An exposed strand edge, charged side chains and an aliphatic stretch near the C-terminus asked one binder to combine backbone hydrogen bonding, charge pairing and hydrophobic packing. This site belonged to an AbrB/MazE/SpoVT family DNA-binding domain-containing protein from Clostridium, and the binder was a nanobody. All structures and outcomes described here were predicted by a model, and none was measured.

Target sequence: MEKILAEKRINISFYKRKNGALVTTLYLPPKWLEVIGITENERECFFYIEDKAIKISKEKQSEEAKEKTISFSKTSTKTYLNNKWLEYLGVSEDERSCIIELRKKDITLVKDNGRDILDI

Starting nanobody: QWQLVESGGGLVQAGGSLRLSCTASGFTNPIGHSGWYRQTAGNEREWVALIVPKDIIAYADSVKGRFTISRDNAKNTVYLQMNSLKPEDTAVYYCTASIKDDDGYVVLYWGQGTPVTVSS

Backbone model:
Amino acid sequence: MEKILAEKRINISFYKRKNGALVTTLYLPPKWLEVIGITENERECFFYIEDKAIKISKEKQSEEAKEKTISFSKTSTKTYLNNKWLEYLGVSEDERSCIIELRKKDITLVKDNGRDILDI
Amino acid sequence: QWQLVESGGGLVQAGGSLRLSCTASGFTNPIGHSGWYRQTAGNEREWVALIVPKDIIAYADSVKGRFTISRDNAKNTVYLQMNSLKPEDTAVYYCTASIKDDDGYVVLYWGQGTPVTVSS
């Protein structure tokens, strides 16, 4: 429904803590977050899964949406992802490449299906 | 404020011609790859044409011989000349441009879309 404004290939960061827990991190462009209403001063947002995609929005769009806070630092803007949601998308340490898509009201994360985004 | 601005769409009789333009503004880096997609109601976006550095060009089979993509780097503008238009060419046309962001990553940007209607 909403028009796509931009898209970018990214890799999900996988890190195993000393206690064995797997942490997965998505790095987000601050200017994209600003488009959807998320800033250093208003960091709260909602994450939900829909149609094999993880969606990030300022407003709650699904009963299953989880409220989260985006981390803003001098060097990065990031969030932690739900590992079960990534598994559902087919994203793993061995296939960590994803596409993020910017729309006016959300940022959408999908698995990279191997297409060159420049092949249009 | 970055944007891709499309123009040149409208209503035209079958057999007629239109020239679409897409100008990139508000970017610090030049356009790399660019191209055009089109979309009809209820369908996925369809690739139409691609132009890459050194003017390497490709077209979808449905438009070969009728459409010509070109670019003017001094104006940061990409064109789609559409000749011998058919009712089947009726769609919203979107330009795309790949441009490196401030972090050096390639981002694919999308225009807002310009409607083209070809009447029989």

Numbering is sequential along each chain and follows no antibody scheme. Every mutation was made in the nanobody, using the best design so far as the template.

## Variant 1

Aspartate 102 to tyrosine was paired with leucine 108 to phenylalanine, both in CDR3. Asp102 had formed a salt bridge with target Lys31, while Leu108 had a backbone hydrogen bond with target Glu7 and packed against Glu7, Ile117 and Leu118. The variant ranked worse. No reliable pose emerged, so the lost charge and the added bulk both remained possible causes.

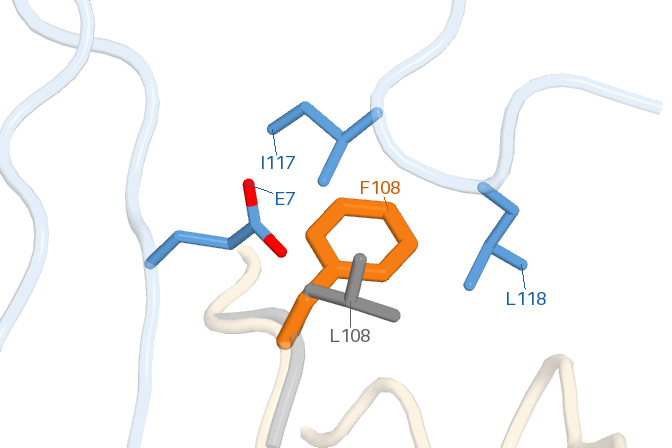
Leucine 108 to phenylalanine is shown with the old side chain gray, the new one orange, and target Glu7, Ile117 and Leu118 blue. The close-ups each come from a single predicted structure, whose polar contacts are dashed; the text follows the consensus of the predictions, so the two can differ.

## Variant 2

Threonine 96 to asparagine changed a CDR3 residue with no consistent contact, and leucine 108 to isoleucine reshaped the side chain against target Glu7, Ile117 and Leu118. The ranking was essentially unchanged, and the template stayed. Ile108 kept leucine's contacts and Asn96 grazed target Ile117 and Leu118, suggesting that a similar aliphatic residue could serve at 108.

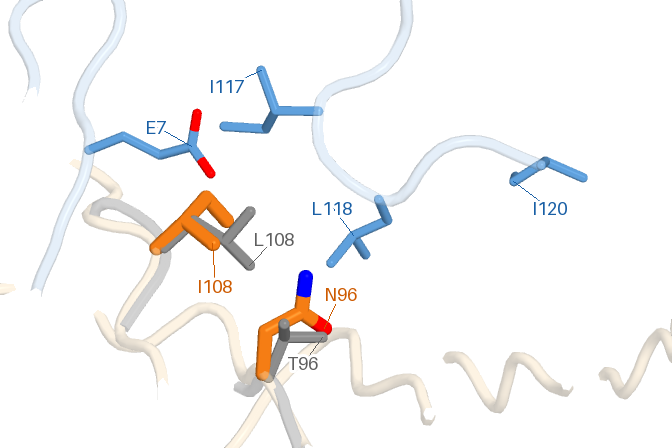
Leucine 108 to isoleucine and threonine 96 to asparagine appear with target Glu7, Ile117, Leu118 and Ile120.

## Variant 3

Serine 98 to phenylalanine and valine 107 to glutamate altered CDR3, where Ser98 had brushed target Leu118 and Val107 had rested against target Lys8. The pair was predicted to impair binding. Without a dependable pose, no contact could explain why.

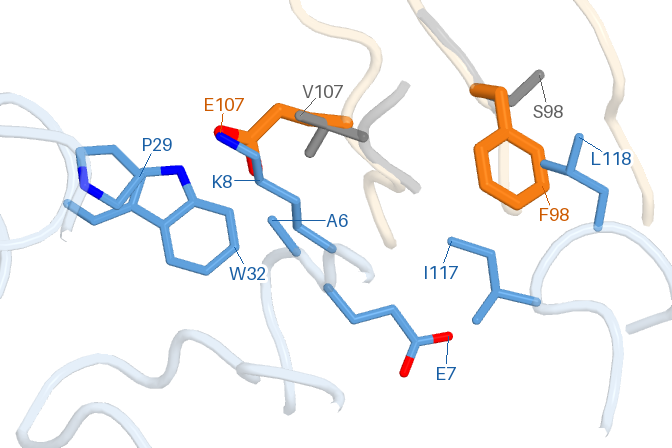
Serine 98 to phenylalanine and valine 107 to glutamate are overlaid on the template's pose, beside target Ala6, Glu7, Lys8, Ile117 and Leu118.

## Variant 4

Valine 52 to serine changed a CDR2 residue without a stable contact, and valine 106 to asparagine a CDR3 residue just reaching target Lys8. This variant ranked better and became the template. Neither position gained contacts, but framework Trp2 now met target Leu5, and Leu108 exchanged target Ile117 for Ile120. These shifts offered no clear explanation.

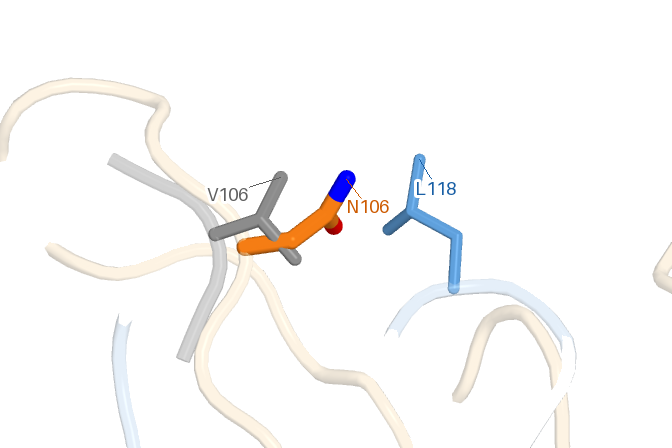
Valine 106 to asparagine is shown near target Leu118.

## Variant 5

Asparagine 106 to glutamate accompanied leucine 108 to glutamate. Asn106 had skimmed target Lys8, and Leu108 had lain against target Glu7 and Ile120. By the score, the result was far inferior. Its pose was uncertain, but a carboxylate at 108 would plausibly repel Glu7 and suit the hydrophobic neighbours poorly.

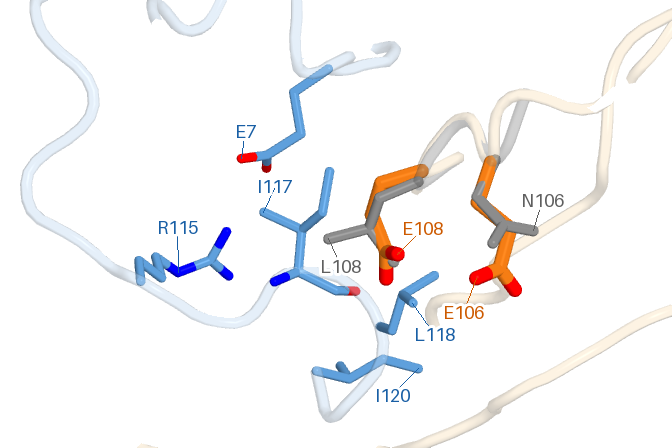
Leucine 108 to glutamate and asparagine 106 to glutamate are overlaid on the template's pose, near target Glu7, Arg115, Ile117, Leu118 and Ile120.

## Variant 6

Leucine 108 to glutamate was next combined with histidine 33 to tyrosine, at a CDR1 position that had packed against target Leu118. The variant ranked far worse and could not be placed reliably. Glu108, shared with variant 5, was a likely cause, though Tyr33 may have contributed.

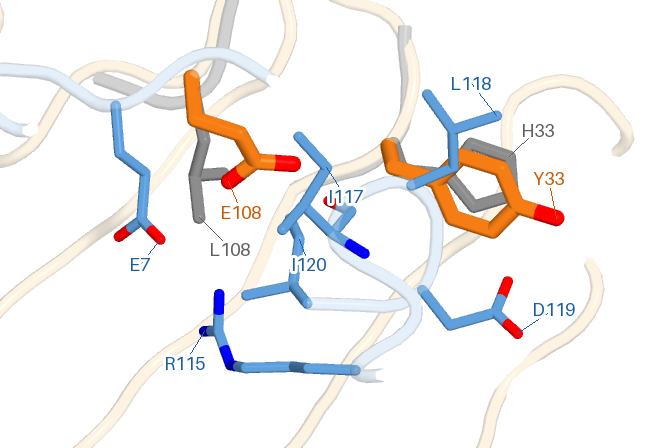
Leucine 108 to glutamate and histidine 33 to tyrosine are overlaid on the template's pose, near target Glu7, Arg115 and Ile117 through Ile120.

## Variant 7

Histidine 33 to alanine replaced the ring against target Leu118, while serine 98 to valine changed a residue that by now lacked a steady contact. Together they were predicted to improve binding greatly, and both entered the template. In a shifted pose, Ala33 and Ser52 met target Ile120, and Val98 packed against target Ile117 and Leu118. Binder Leu50 also reached Ile117, as did Leu108, which left Ile120. Removing the ring may have made room for the target's C-terminus while valine supplied nonpolar surface, but neither mutation was tested alone.

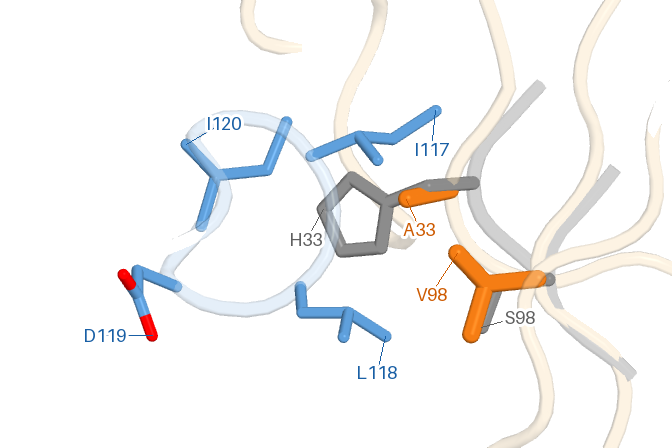
Histidine 33 to alanine and serine 98 to valine appear with target Ile117 through Ile120.

## Variant 8

Alanine 33 to glycine removed the methyl group against target Ile120, and leucine 108 to arginine put a charge beside target Glu7, Ile117 and Leu118. This design ranked worse. Arg108 kept those contacts and added a hydrogen bond to the Ile117 backbone, but Gly33 hardly reached Ile120, and binder Leu50, Ser52 and Val98 each lost packing. The new bond apparently could not offset a looser hydrophobic patch.

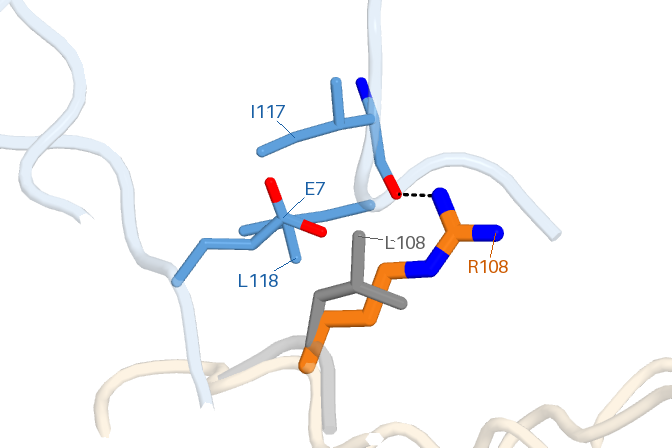
Leucine 108 to arginine is shown with target Glu7, Ile117 and Leu118.

## Variant 9

Leucine 50 to tyrosine in CDR2 came with valine 98 to phenylalanine. Leu50 had contacted target Asp116 and Ile117, and Val98 target Ile117 and Leu118. The variant was far inferior by the score. Tyr50 lay against target Leu118 and Ile120 instead, Phe98 only grazed Leu118, and binder Ala33 and Ser52 lost Ile120. The rings were probably too bulky for the earlier fit.

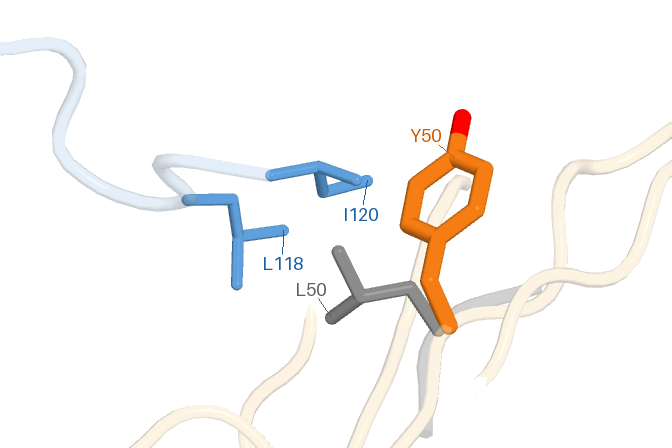
Leucine 50 to tyrosine appears with target Leu118 and Ile120, with the old binder overlaid on the new pose.

## Variant 10

Alanine 33 to tyrosine and asparagine 106 to glutamate changed one residue against target Ile120 and another lightly touching target Lys8 and Leu118. The mutations were predicted to impair binding severely. Tyr33 took up Leu118, as histidine had, and Glu106 only brushed Lys8. Binder Ser52, Val98 and Leu108 all lost C-terminal contacts, suggesting that a ring at 33 obstructed the closer fit.

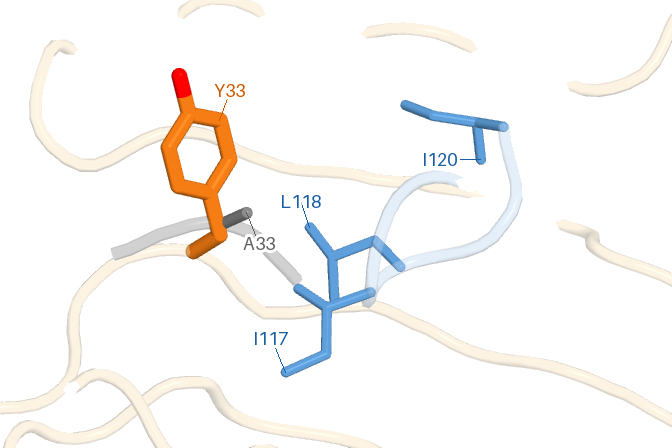
Alanine 33 to tyrosine is shown with target Ile117, Leu118 and Ile120.

## Variant 11

Alanine 58 to arginine changed a CDR2 position with no regular partner, and tyrosine 105 to aspartate a CDR3 residue lying against target Lys8. The variant was superior by the score and became the template. Asp105 kept that packing and added a salt bridge to Lys8, Arg58 grazed target Ile120, and framework Trp47 gained contact with target Asp116. Charge pairing was the likeliest reason, although the two mutations were not separated.

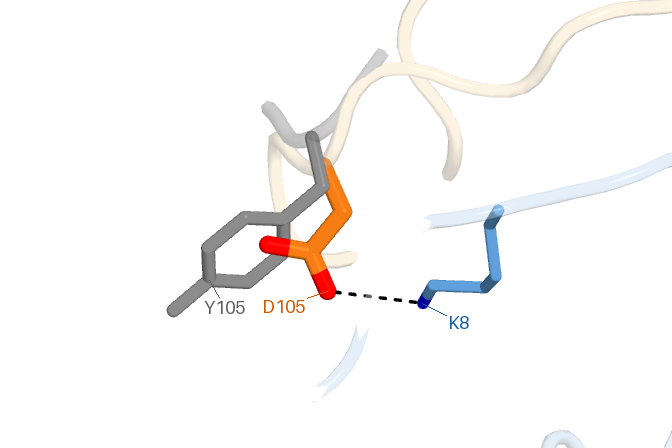
Tyrosine 105 to aspartate is shown beside target Lys8.

## Variant 12

Serine 34 to leucine in CDR1 accompanied leucine 50 to serine. Ser34 had just reached target Ile117, whereas Leu50 had covered target Asp116, Ile117 and Ile120. The pair ranked worse. Leu34 found no steady partner, Ser50 made only glancing contacts, and binder Trp47 lost its hydrogen bond to Asp116. Serine was probably too small and polar to replace Leu50.

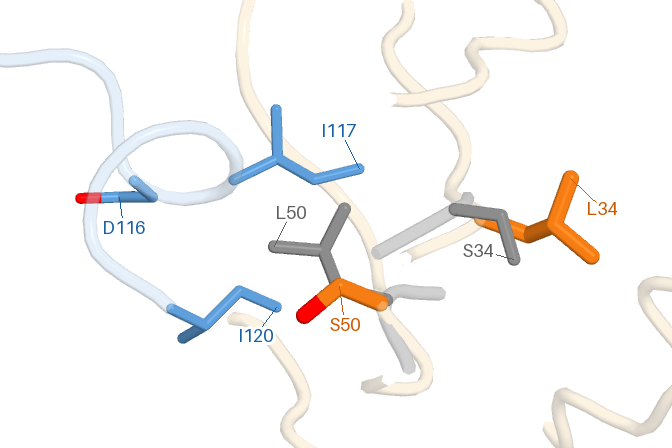
Leucine 50 to serine and serine 34 to leucine appear with target Asp116, Ile117 and Ile120.

## Variant 13

Aspartate 101 to threonine replaced a CDR3 salt-bridge partner of target Lys8, and leucine 108 to phenylalanine enlarged the residue against target Glu7, Ile117 and Leu118. The design ranked far worse. Thr101 made no lasting contact. Phe108 additionally reached target Ile120, but binder Trp47 and Leu50 lost target Asp116. Either the missing salt bridge or the rearranged packing could have been responsible.

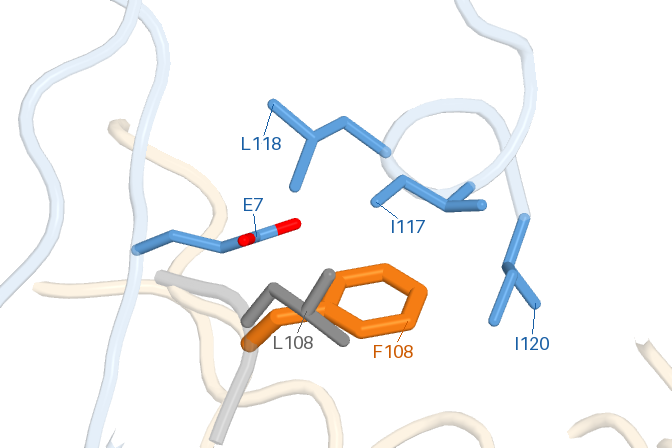
Leucine 108 to phenylalanine is shown with target Glu7, Ile117, Leu118 and Ile120.

## Variant 14

Serine 52 to arginine and tyrosine 109 to leucine changed residues against target Ile120 and Ala6, respectively. By the score, this variant was much inferior. Arg52 still met Ile120, but Leu109 only skimmed target Leu5 and Ala6. Binder Trp2 lost Leu5, and Trp47 lost target Asp116. The tyrosine ring may have supported the strand contact, or arginine may have crowded the C-terminus.

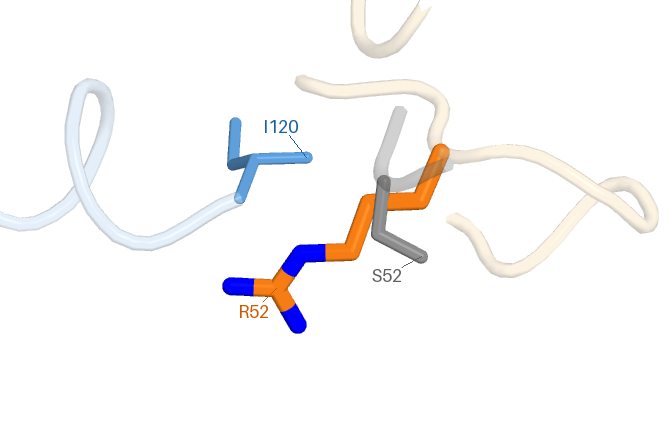
Serine 52 to arginine is shown beside target Ile120.

## Variant 15

Serine 34 to glycine, at the fringe of target Ile117, was joined by leucine 108 to arginine, against target Glu7, Ile117 and Leu118. The combination was predicted to impair binding. Gly34 had no stable contact, and Arg108 formed a salt bridge with Glu7 but left Ile117 and Leu118. Binder Trp47 and Leu50 also lost target Asp116. As in variant 8, a polar bond seemed a poor trade for packing.

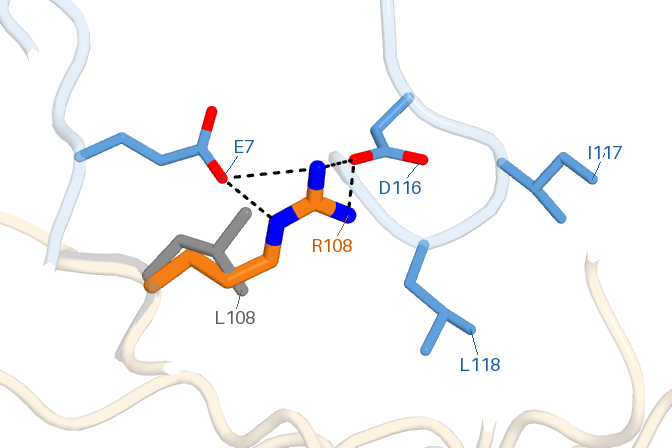
Leucine 108 to arginine appears with target Glu7, Asp116, Ile117 and Leu118.

## Variant 16

Serine 34 to tryptophan enlarged the residue grazing target Ile117, and valine 107 to arginine changed one resting on target Lys8. The variant ranked far worse. Trp34 still scarcely touched Ile117, while Arg107 brought its positive charge close to Lys8. Binder Ala33 lost target Ile120, and Asp102 lost its salt bridge to target Lys31. Repulsion was a plausible cause, perhaps compounded by tryptophan's bulk.

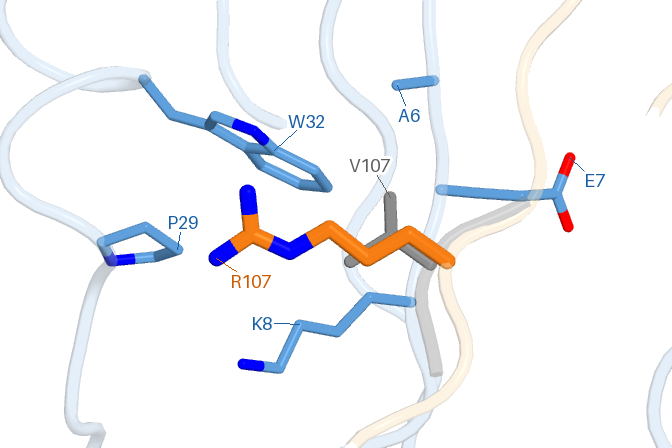
Valine 107 to arginine is shown with target Ala6, Glu7, Lys8, Pro29 and Trp32.

## What the predictions favored

Variant 11 was the best overall and ranked far better than the start. It carried Ala33, Ser52, Arg58, Val98, Asp105 and Asn106, and its interface was predicted with confidence.

Final nanobody: QWQLVESGGGLVQAGGSLRLSCTASGFTNPIGASGWYRQTAGNEREWVALISPKDIIRYADSVKGRFTISRDNAKNTVYLQMNSLKPEDTAVYYCTAVIKDDDGDNVLYWGQGTPVTVSS

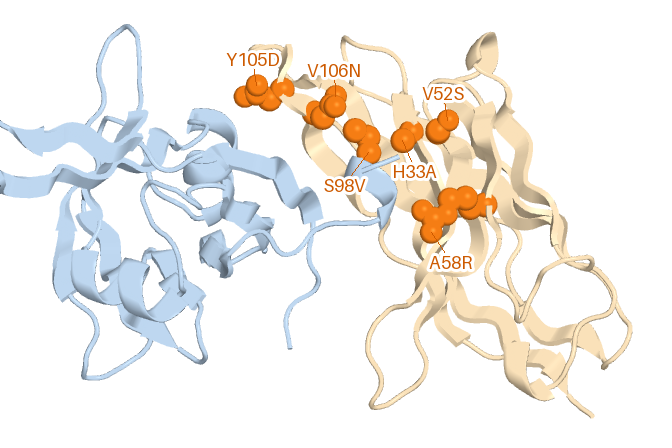
The final complex is shown with the target pale blue, the binder pale orange, and side chains that differ from the start as orange spheres.

Along the target's N-terminal segment, the predictions favored backbone hydrogen bonds from binder Leu108 and Trp110 to target Glu7 and Leu5, supported by binder Trp2, Tyr109 and Gln112. They also favored acidic CDR3 residues opposite the lysines: Asp101 and Asp105 at target Lys8, with neutral Val107 alongside, and Asp102 at target Lys31.

The target's Ile117, Leu118 and Ile120 were best matched by small binder side chains at 33 and 52 and medium aliphatic ones at 50, 98 and 108, with Trp47 engaging target Asp116. Because mutations came in pairs, individual penalties remained inferences. The predictions nevertheless argued against aromatic rings at 33, 50, 98 or 108, either charge at 108, a small polar residue at 50, and positive charge beside target Lys8.